Q: What surface does this nanobody cover on TusC, a sulfurtransferase complex subunit from Oceanospirillales?

Target: MMSEQRILIIVRHPPIGSSWVREALEAALVGAALGQSISLLFMGEGVLALLPDQQTGPLGQKGTGAMIDVLPLYDIEQIHVDQESLERLGLRQEQLNCETRLASPVNLITQHDLVLNF

Starting nanobody: QVKLEESGGGSVQTGGSLRLTCAASGRTSILDIMGWFRQAPGKEREFVSGIELSDGSTGYADSVKGRFTISRDNAKNTVDLQMNSLKPEDTAIYYCAAFDLSVTIIRFNEANYWGQGTQVTVSS

Predicted structure:
């Protein structure tokens, strides 16, 4: 019955060595363009996608930083990051290249109709 | 495969307490979250509480906050739900649920693994 679904996209894979992050961001942008409510959760090595492009080096995925920068233009403003994942990687939230909210998967999953994991 | 087995359900008067236990067996190392859902007659299954197995972070539905407490014992692969100050609206079948967040698609109210359910009845 619902024409708009609340979709959580979890990004767990690093931006280097695969296309997972780009595919997750593409799914987010397409979902938002189709009128769905999109939230993102970066966890595990996926949090590395939120570092400035120059910190990912020349082996980083081209264009993922630019895709993250345009998320607010698509009304994707619910961008979450897992605190445990930041701590395991020795990162602080202040190092990230976008505004994020700390969240845990257990609390986010219950707030969404569909969860896609990348 | 992962198997989930609930115990501890039953009947209690309003204001009473019950403790549910869920025991996981099999390939439990793949699980990220264990928790509880409930389904009352004629209603959709709803989330009750969950706990992240790695760090113990908990989540609760608003309707149970302050009354229910979830806890884990990773050595025994069990999760308990302590239910205090029970109300008639807490009457439902309670299902243990477990999530493996490495799978690509998880739908709301569709955990990767489910127990058989245990009845909780709260009389007025």
């Amino acid at each position: 019955m619902m024409s708009e679904q609340r979709i959580l996209i979890i990004v767990r894979h690093p931006p280097i060595g695969s296309s997972w992050v780009r595919e997750a961001l593409e799914a987010a942008l397409v979902g938002a363009a189709l009128g769905q409510s999109i939230s993102l959760l970066f966890m595990g090595e996926g949090v590395l996608a939120l570092l400035p492009d120059q910190q990912t080096g020349p082996l980083g995925q081209k264009g993922t930083g630019a895709m993250i920068d345009v998320l607010p233009l698509y009304d994707i403003e619910q961008i979450h990051v897992d605190q445990e994942s930041l701590e395991r990687l020795g990162l602080r939230q202040e190092q990230l290249n976008c505004e994020t909210r700390l969240a845990s998967p257990v609390n986010l999953i219950t707030q969404h109709d569909l969860v896609l994991n990348f | 495969q992962v198997k989930l087995e609930e115990s501890g359900g039953g009947s209690v008067q309003t204001g009473g307490s019950l403790r549910l236990t869920c025991a996981a067996s099999g390939r439990t190392s793949i699980l990220d979250i264990m928790g509880w859902f409930r389904q009352a007659p004629g209603k959709e299954r709803e989330f009750v509480s969950g706990i992240e197995l790695s760090d113990g972070s908990t989540g609760y539905a608003d309707s149970v906050k302050g009354r229910f407490t979830i806890s884990r014992d990773n050595a025994k692969n069990t999760v308990d739900l302590q239910m205090n100050s029970l109300k008639p609206e807490d009457t439902a079948i309670y299902y243990c649920a477990a999530f493996d967040l490495s799978v690509t698609i998880i739908r709301f109210n569709e955990a990767n693994y489910w127990g058989q359910g245990t009845q909780v009845t709260v009389s007025s």

A: It covers a helical patch, including the target's Pro105, Val106, Ile109 and Thr110, and the strand from Leu114 to Asn117. The nanobody's CDR2 lies near the target's acidic Asp82 and Glu84, while CDR3 pairs with the strand. Numbering is sequential along each chain, not an antibody scheme. All structures and outcomes here are computed, not measured.

Q: Each trial mutates the baseline, the best nanobody so far. What does T104P in CDR3 do?

A: Predicted binding is about unchanged. Proline keeps threonine's backbone hydrogen bond with the target's Asn117, so the hydroxyl seems dispensable. The starting design remains the baseline.

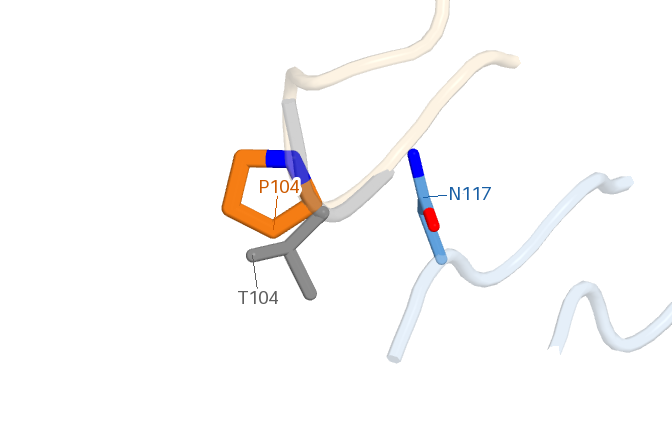
T104P beside the target's Asn117, with the old side chain gray, the new one orange and target residues blue. Only one of the repeated predictions is pictured each time, with dashes for its possible hydrogen bonds; only those that persist from model to model count as bonds in the text.

Q: What about G50L and D55G in CDR2, with I105W in CDR3?

A: The predicted effect is neutral, so none is kept. Leu50 packs on the target's Val106, Gly55's backbone hydrogen-bonds to its Glu84, and Trp105 covers its Leu114 and Leu116, which isoleucine only grazed. However, the binder's Glu52 loses hydrogen bonds to the target's Ser104 and Val106, perhaps offsetting those gains.

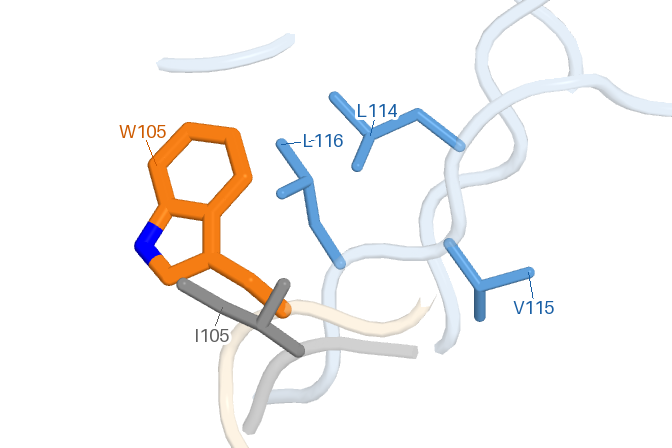
I105W with the target's Leu114, Val115 and Leu116.

Q: And D55G alone?

A: It makes little difference in silico and is set aside. Glycine removes a negative charge beside the target's Glu84, but also the packing against it, and the binder's Ile33 and Glu52 stop packing on the target's Pro105.

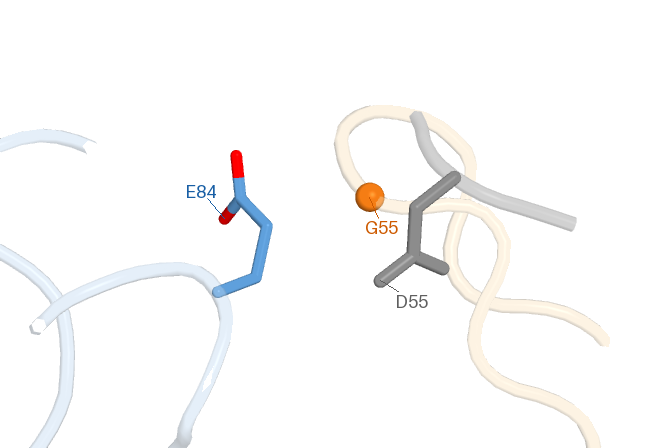
D55G near the target's Glu84.

Q: How does S102I in CDR3 fare?

A: It is predicted to bind far worse, and is dropped. Serine only brushes the target's Arg12 and Asn117, and the mutant cannot be placed reliably. A branched hydrophobic side chain may crowd this polar spot or distort the loop.

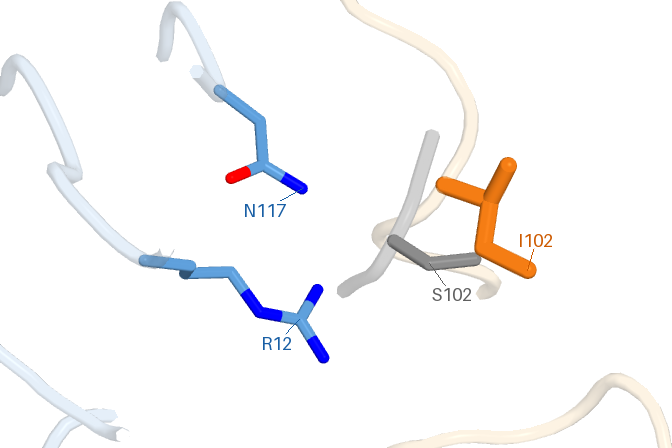
S102I with the target's Arg12 and Asn117.

Q: What happens with S57K in CDR2?

A: Expected binding stays level. Serine scarcely reaches the target's Val106, whereas lysine forms a salt bridge with its Asp82 and packs on its Ser104. The cost of desolvating a flexible, charged side chain may cancel the benefit. The baseline stands.

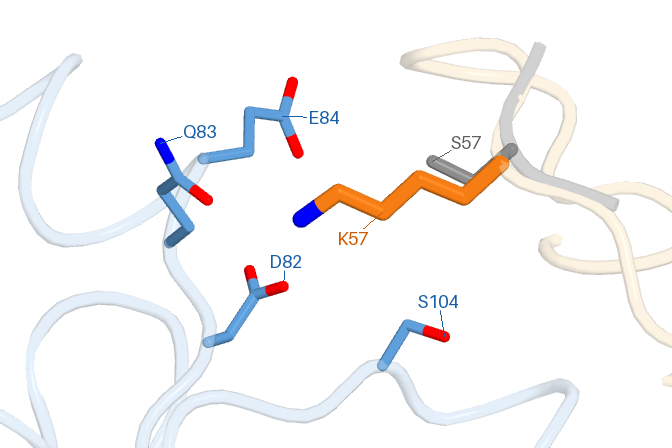
S57K with the target's Asp82, Gln83, Glu84 and Ser104.

Q: What of F99W, L101V and F108W, all in CDR3?

A: This variant underperforms badly in silico and is discarded. In the baseline, Phe99 grazes the target's Ile109, Leu101 packs on its Pro105 and Ile109, and Phe108 on its Thr110 and Asp113. Shrinking the leucine or enlarging either ring could spoil the fit, but no dependable complex emerges to show which.

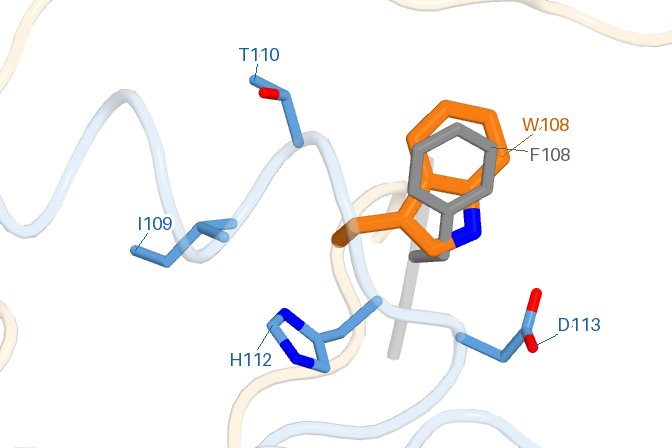
F108W with the target's Ile109, Thr110, His112 and Asp113.

Q: Does R107V in CDR3 change anything?

A: Predicted binding hardly moves, and arginine stays. Both side chains make only glancing contact with the target's Asp113 and Leu114, so the positive charge appears to add little here.

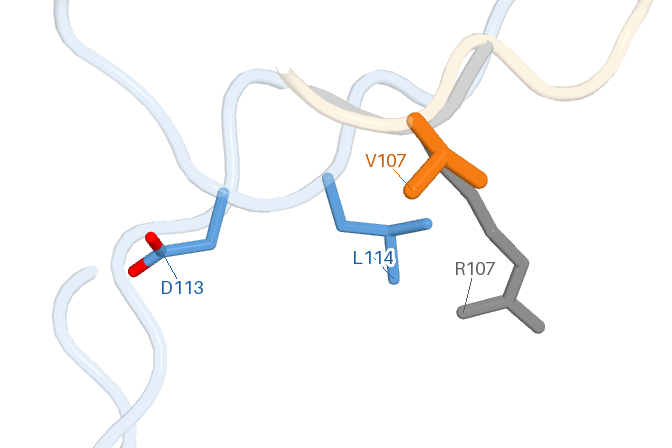
R107V beside the target's Asp113 and Leu114.

Q: And E52A in CDR2, with F99Y and L101Y in CDR3?

A: The predicted effect is strongly negative, so the baseline holds. Alanine removes a charge near the target's Asp82 and Glu84, but cannot make glutamate's hydrogen bonds to its Ser104 and Val106. The tyrosines add bulk and polarity near its Ile109. With the binding mode uncertain, no single cause can be assigned.

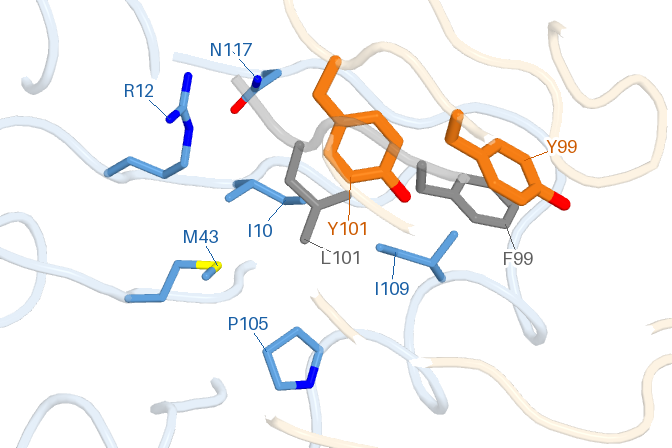
L101Y and F99Y with target residues including Arg12, Met43, Pro105 and Ile109.

Q: What about L31I in CDR1, with T104P and N109D in CDR3?

A: The variant is expected to bind about equally well and is not adopted. Binder positions 31 and 109 make no lasting target contact before or after, and Pro104 again preserves the backbone bond to the target's Asn117.

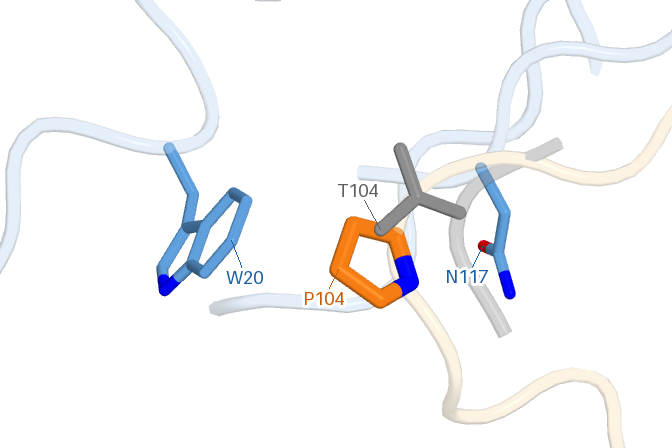
T104P with the target's Trp20 and Asn117.

Q: How about G59F in CDR2, with T104I and F108V in CDR3?

A: These are predicted to diminish binding and are dropped. The complex is too uncertain to read. Phenylalanine may be too large where glycine skims the target's Val106 and Asn107, while the CDR3 mutations could disturb backbone pairing with its Asn117 and Asp113.

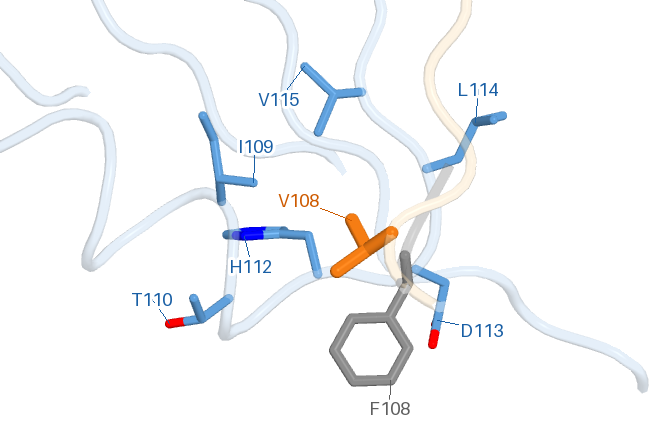
F108V with target residues Ile109, Thr110 and His112 through Val115.

Q: And G59Q with I106F and F108N in CDR3?

A: That is expected to be a weaker binder, and is not kept. Ile106 pairs with the backbone of the target's Val115, and Phe108 covers its Thr110. A ring at the first, a polar amide at the second or a longer residue 59 might each hurt, but no trustworthy placement settles it.

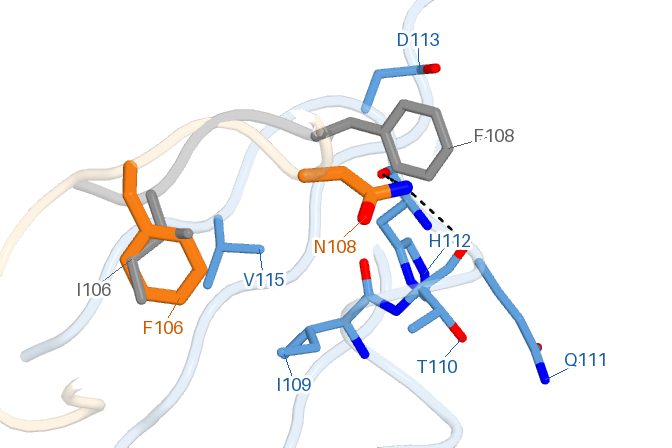
F108N and I106F with target residues Ile109 through Asp113 and Val115.

Q: What do T58N in CDR2, T104I and I106L do?

A: They underperform in silico, leaving the baseline in place. Thr58 lies at the fringe of the target's Val106 and Asn107, while the other two positions pair with its strand. Even leucine's different branching might upset that pairing, though the mutant's contacts are unresolved.

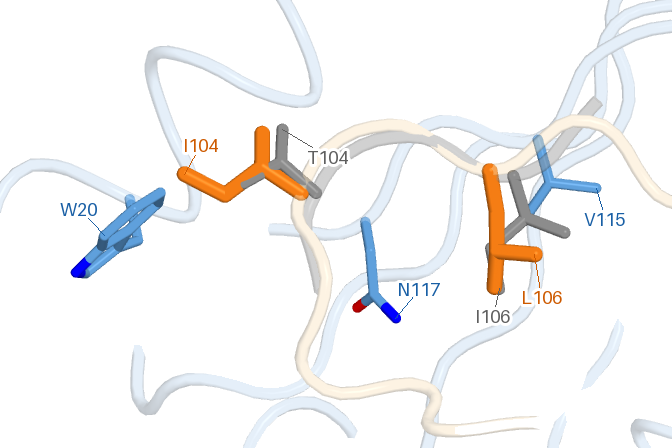
I106L and T104I with the target's Trp20, Val115 and Asn117.

Q: What about T104Q, I106D and F108W?

A: The set is predicted to bind worse and is discarded. All three positions make backbone bonds along the target's Asp113 to Asn117, and the mutant has no convincing placement. Aspartate, charged and a poor strand former, is a plausible but unproven culprit beside the target's Val115.

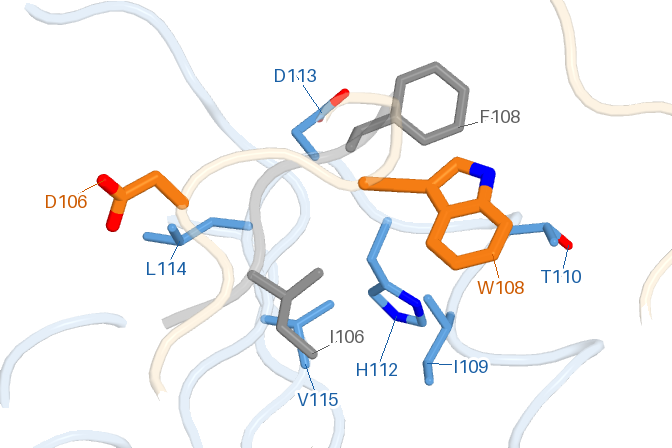
F108W and I106D with target residues Ile109, Thr110 and His112 through Val115.

Q: And I33V in CDR1, with S102P and F108W?

A: Together they are predicted to diminish binding sharply, so none is retained. Valine shortens a side chain resting on the target's Pro105 and Val106, proline constrains CDR3 near its Arg12, and tryptophan adds bulk by its Thr110. The structure is too doubtful to separate these effects.

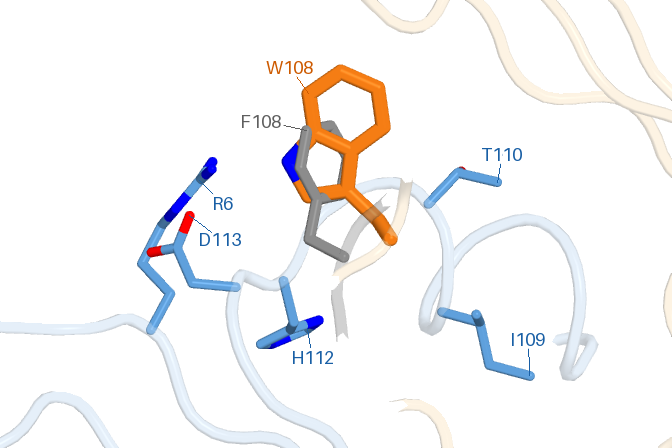
F108W with the target's Arg6, Ile109, Thr110, His112 and Asp113.

Q: What do D55G, S57P and G59A in CDR2 give?

A: The result is expected to be a much stronger binder and becomes the baseline. Gly55 trades repulsion from the target's Glu84 for a backbone hydrogen bond. Pro57 packs on the target's Ser104, and Ala59 on its Val106 and Asn107, where the old residues made little contact. D55G alone was neutral, so the gain presumably needs at least one of the others, perhaps through a snugger, stiffer loop.

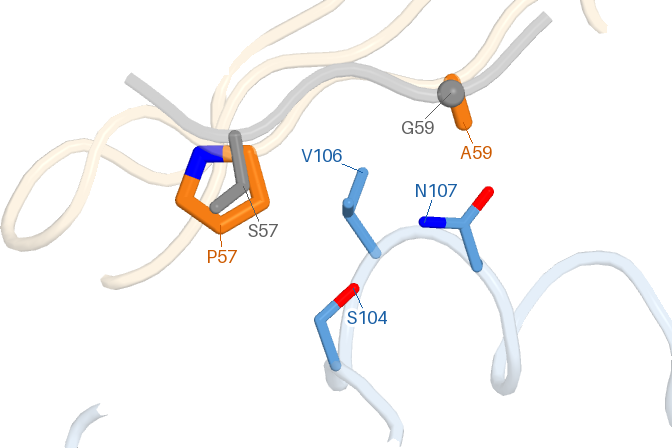
G59A and S57P with the target's Ser104, Val106 and Asn107.

Q: On that baseline, what about G50L, T104P and I105W?

A: The predicted effect is positive, and all three carry forward. Leu50 packs on the target's Val106 and Ile109, Trp105 spreads over its Leu114 and Leu116, and Pro104 keeps the bond to its Asn117. Each appeared earlier in neutral trials, so the added hydrophobic contact may pay off only in this combination or with the reshaped CDR2.

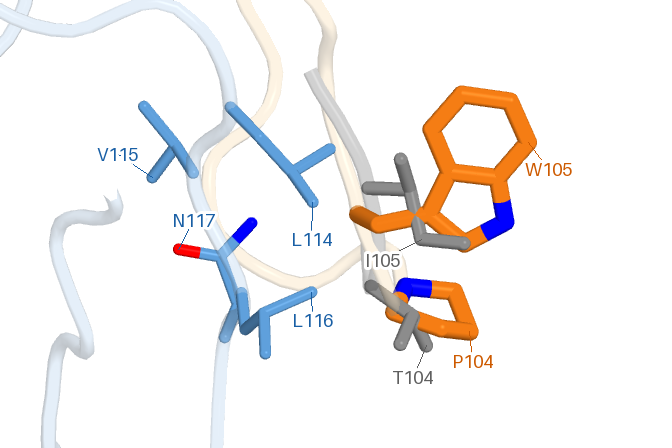
I105W and T104P with the target's Leu114 through Asn117.

Q: What does F108L do?

A: It is predicted to boost binding and joins the baseline. Leucine gives up the ring's contact with the target's Ile109 but keeps Thr110. Meanwhile the binder's Leu101 packs on the target's Arg12, and its Arg107 hydrogen-bonds to the backbone of the target's Asp113, although its Asp32 loses a salt bridge to Arg12. The smaller side chain may let CDR3 settle better.

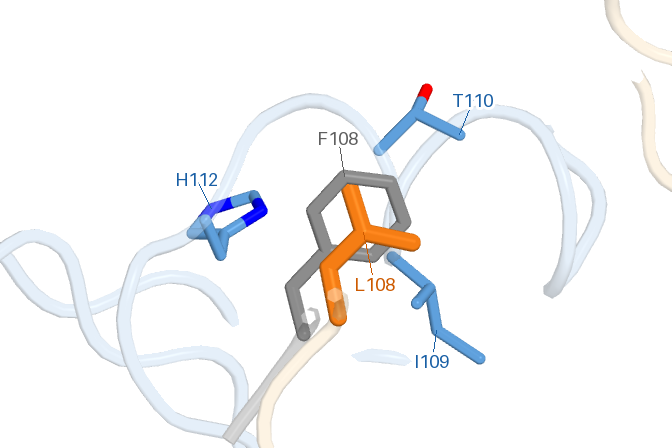
F108L with the target's Ile109, Thr110 and His112.

Q: And V103P in CDR3?

A: It is predicted to bind far worse and is rejected. Valine's backbone hydrogen bond to the target's Asn117 disappears, plausibly because proline has no amide hydrogen to donate. Trp105 also slips off the target's Leu114, and Arg107 loses its bond to the target's Asp113.

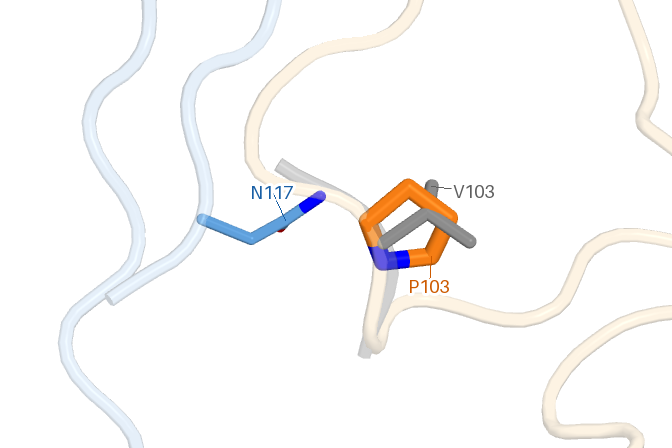
V103P beside the target's Asn117.

Q: Which design comes out best, and what does this target want?

A: The best carries G50L, D55G, S57P, G59A, T104P, I105W and F108L, and is predicted to bind far better than the start.

Final nanobody: QVKLEESGGGSVQTGGSLRLTCAASGRTSILDIMGWFRQAPGKEREFVSLIELSGGPTAYADSVKGRFTISRDNAKNTVDLQMNSLKPEDTAIYYCAAFDLSVPWIRLNEANYWGQGTQVTVSS

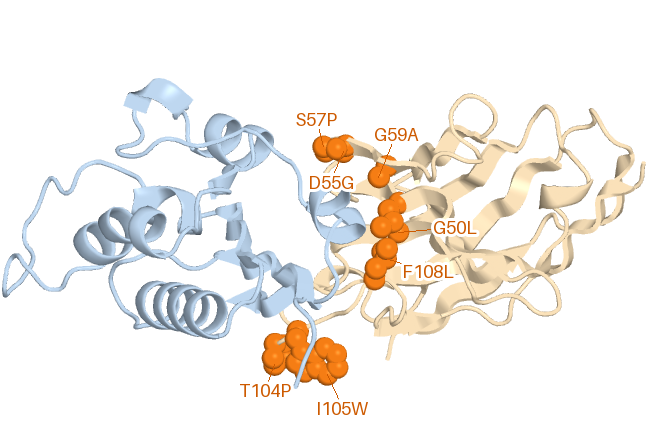
The final complex, target pale blue and binder pale orange, with mutated side chains as orange spheres.

The predictions favor a CDR3 whose backbone bonds to the target's Val115 and Asn117 through binder positions 101, 103, 104 and 106. They favor leucine at 101 against the target's Arg12 and Met43, a broad aromatic at 105 over its Leu114 and Leu116, and leucine at 108 on its Thr110. Around the target's Ser104 and Val106, they favor the binder's nonpolar Ile33, Leu50, Pro57 and Ala59, with Glu52 and Ser54 supplying hydrogen bonds and glycine at 55, though several of these were only tested in groups.

They argue against isoleucine at 102 and proline at 103, although 104 accepts proline. Less certainly, they discourage replacing Leu101 or Ile106, or putting large residues at 59 or tryptophan at 108.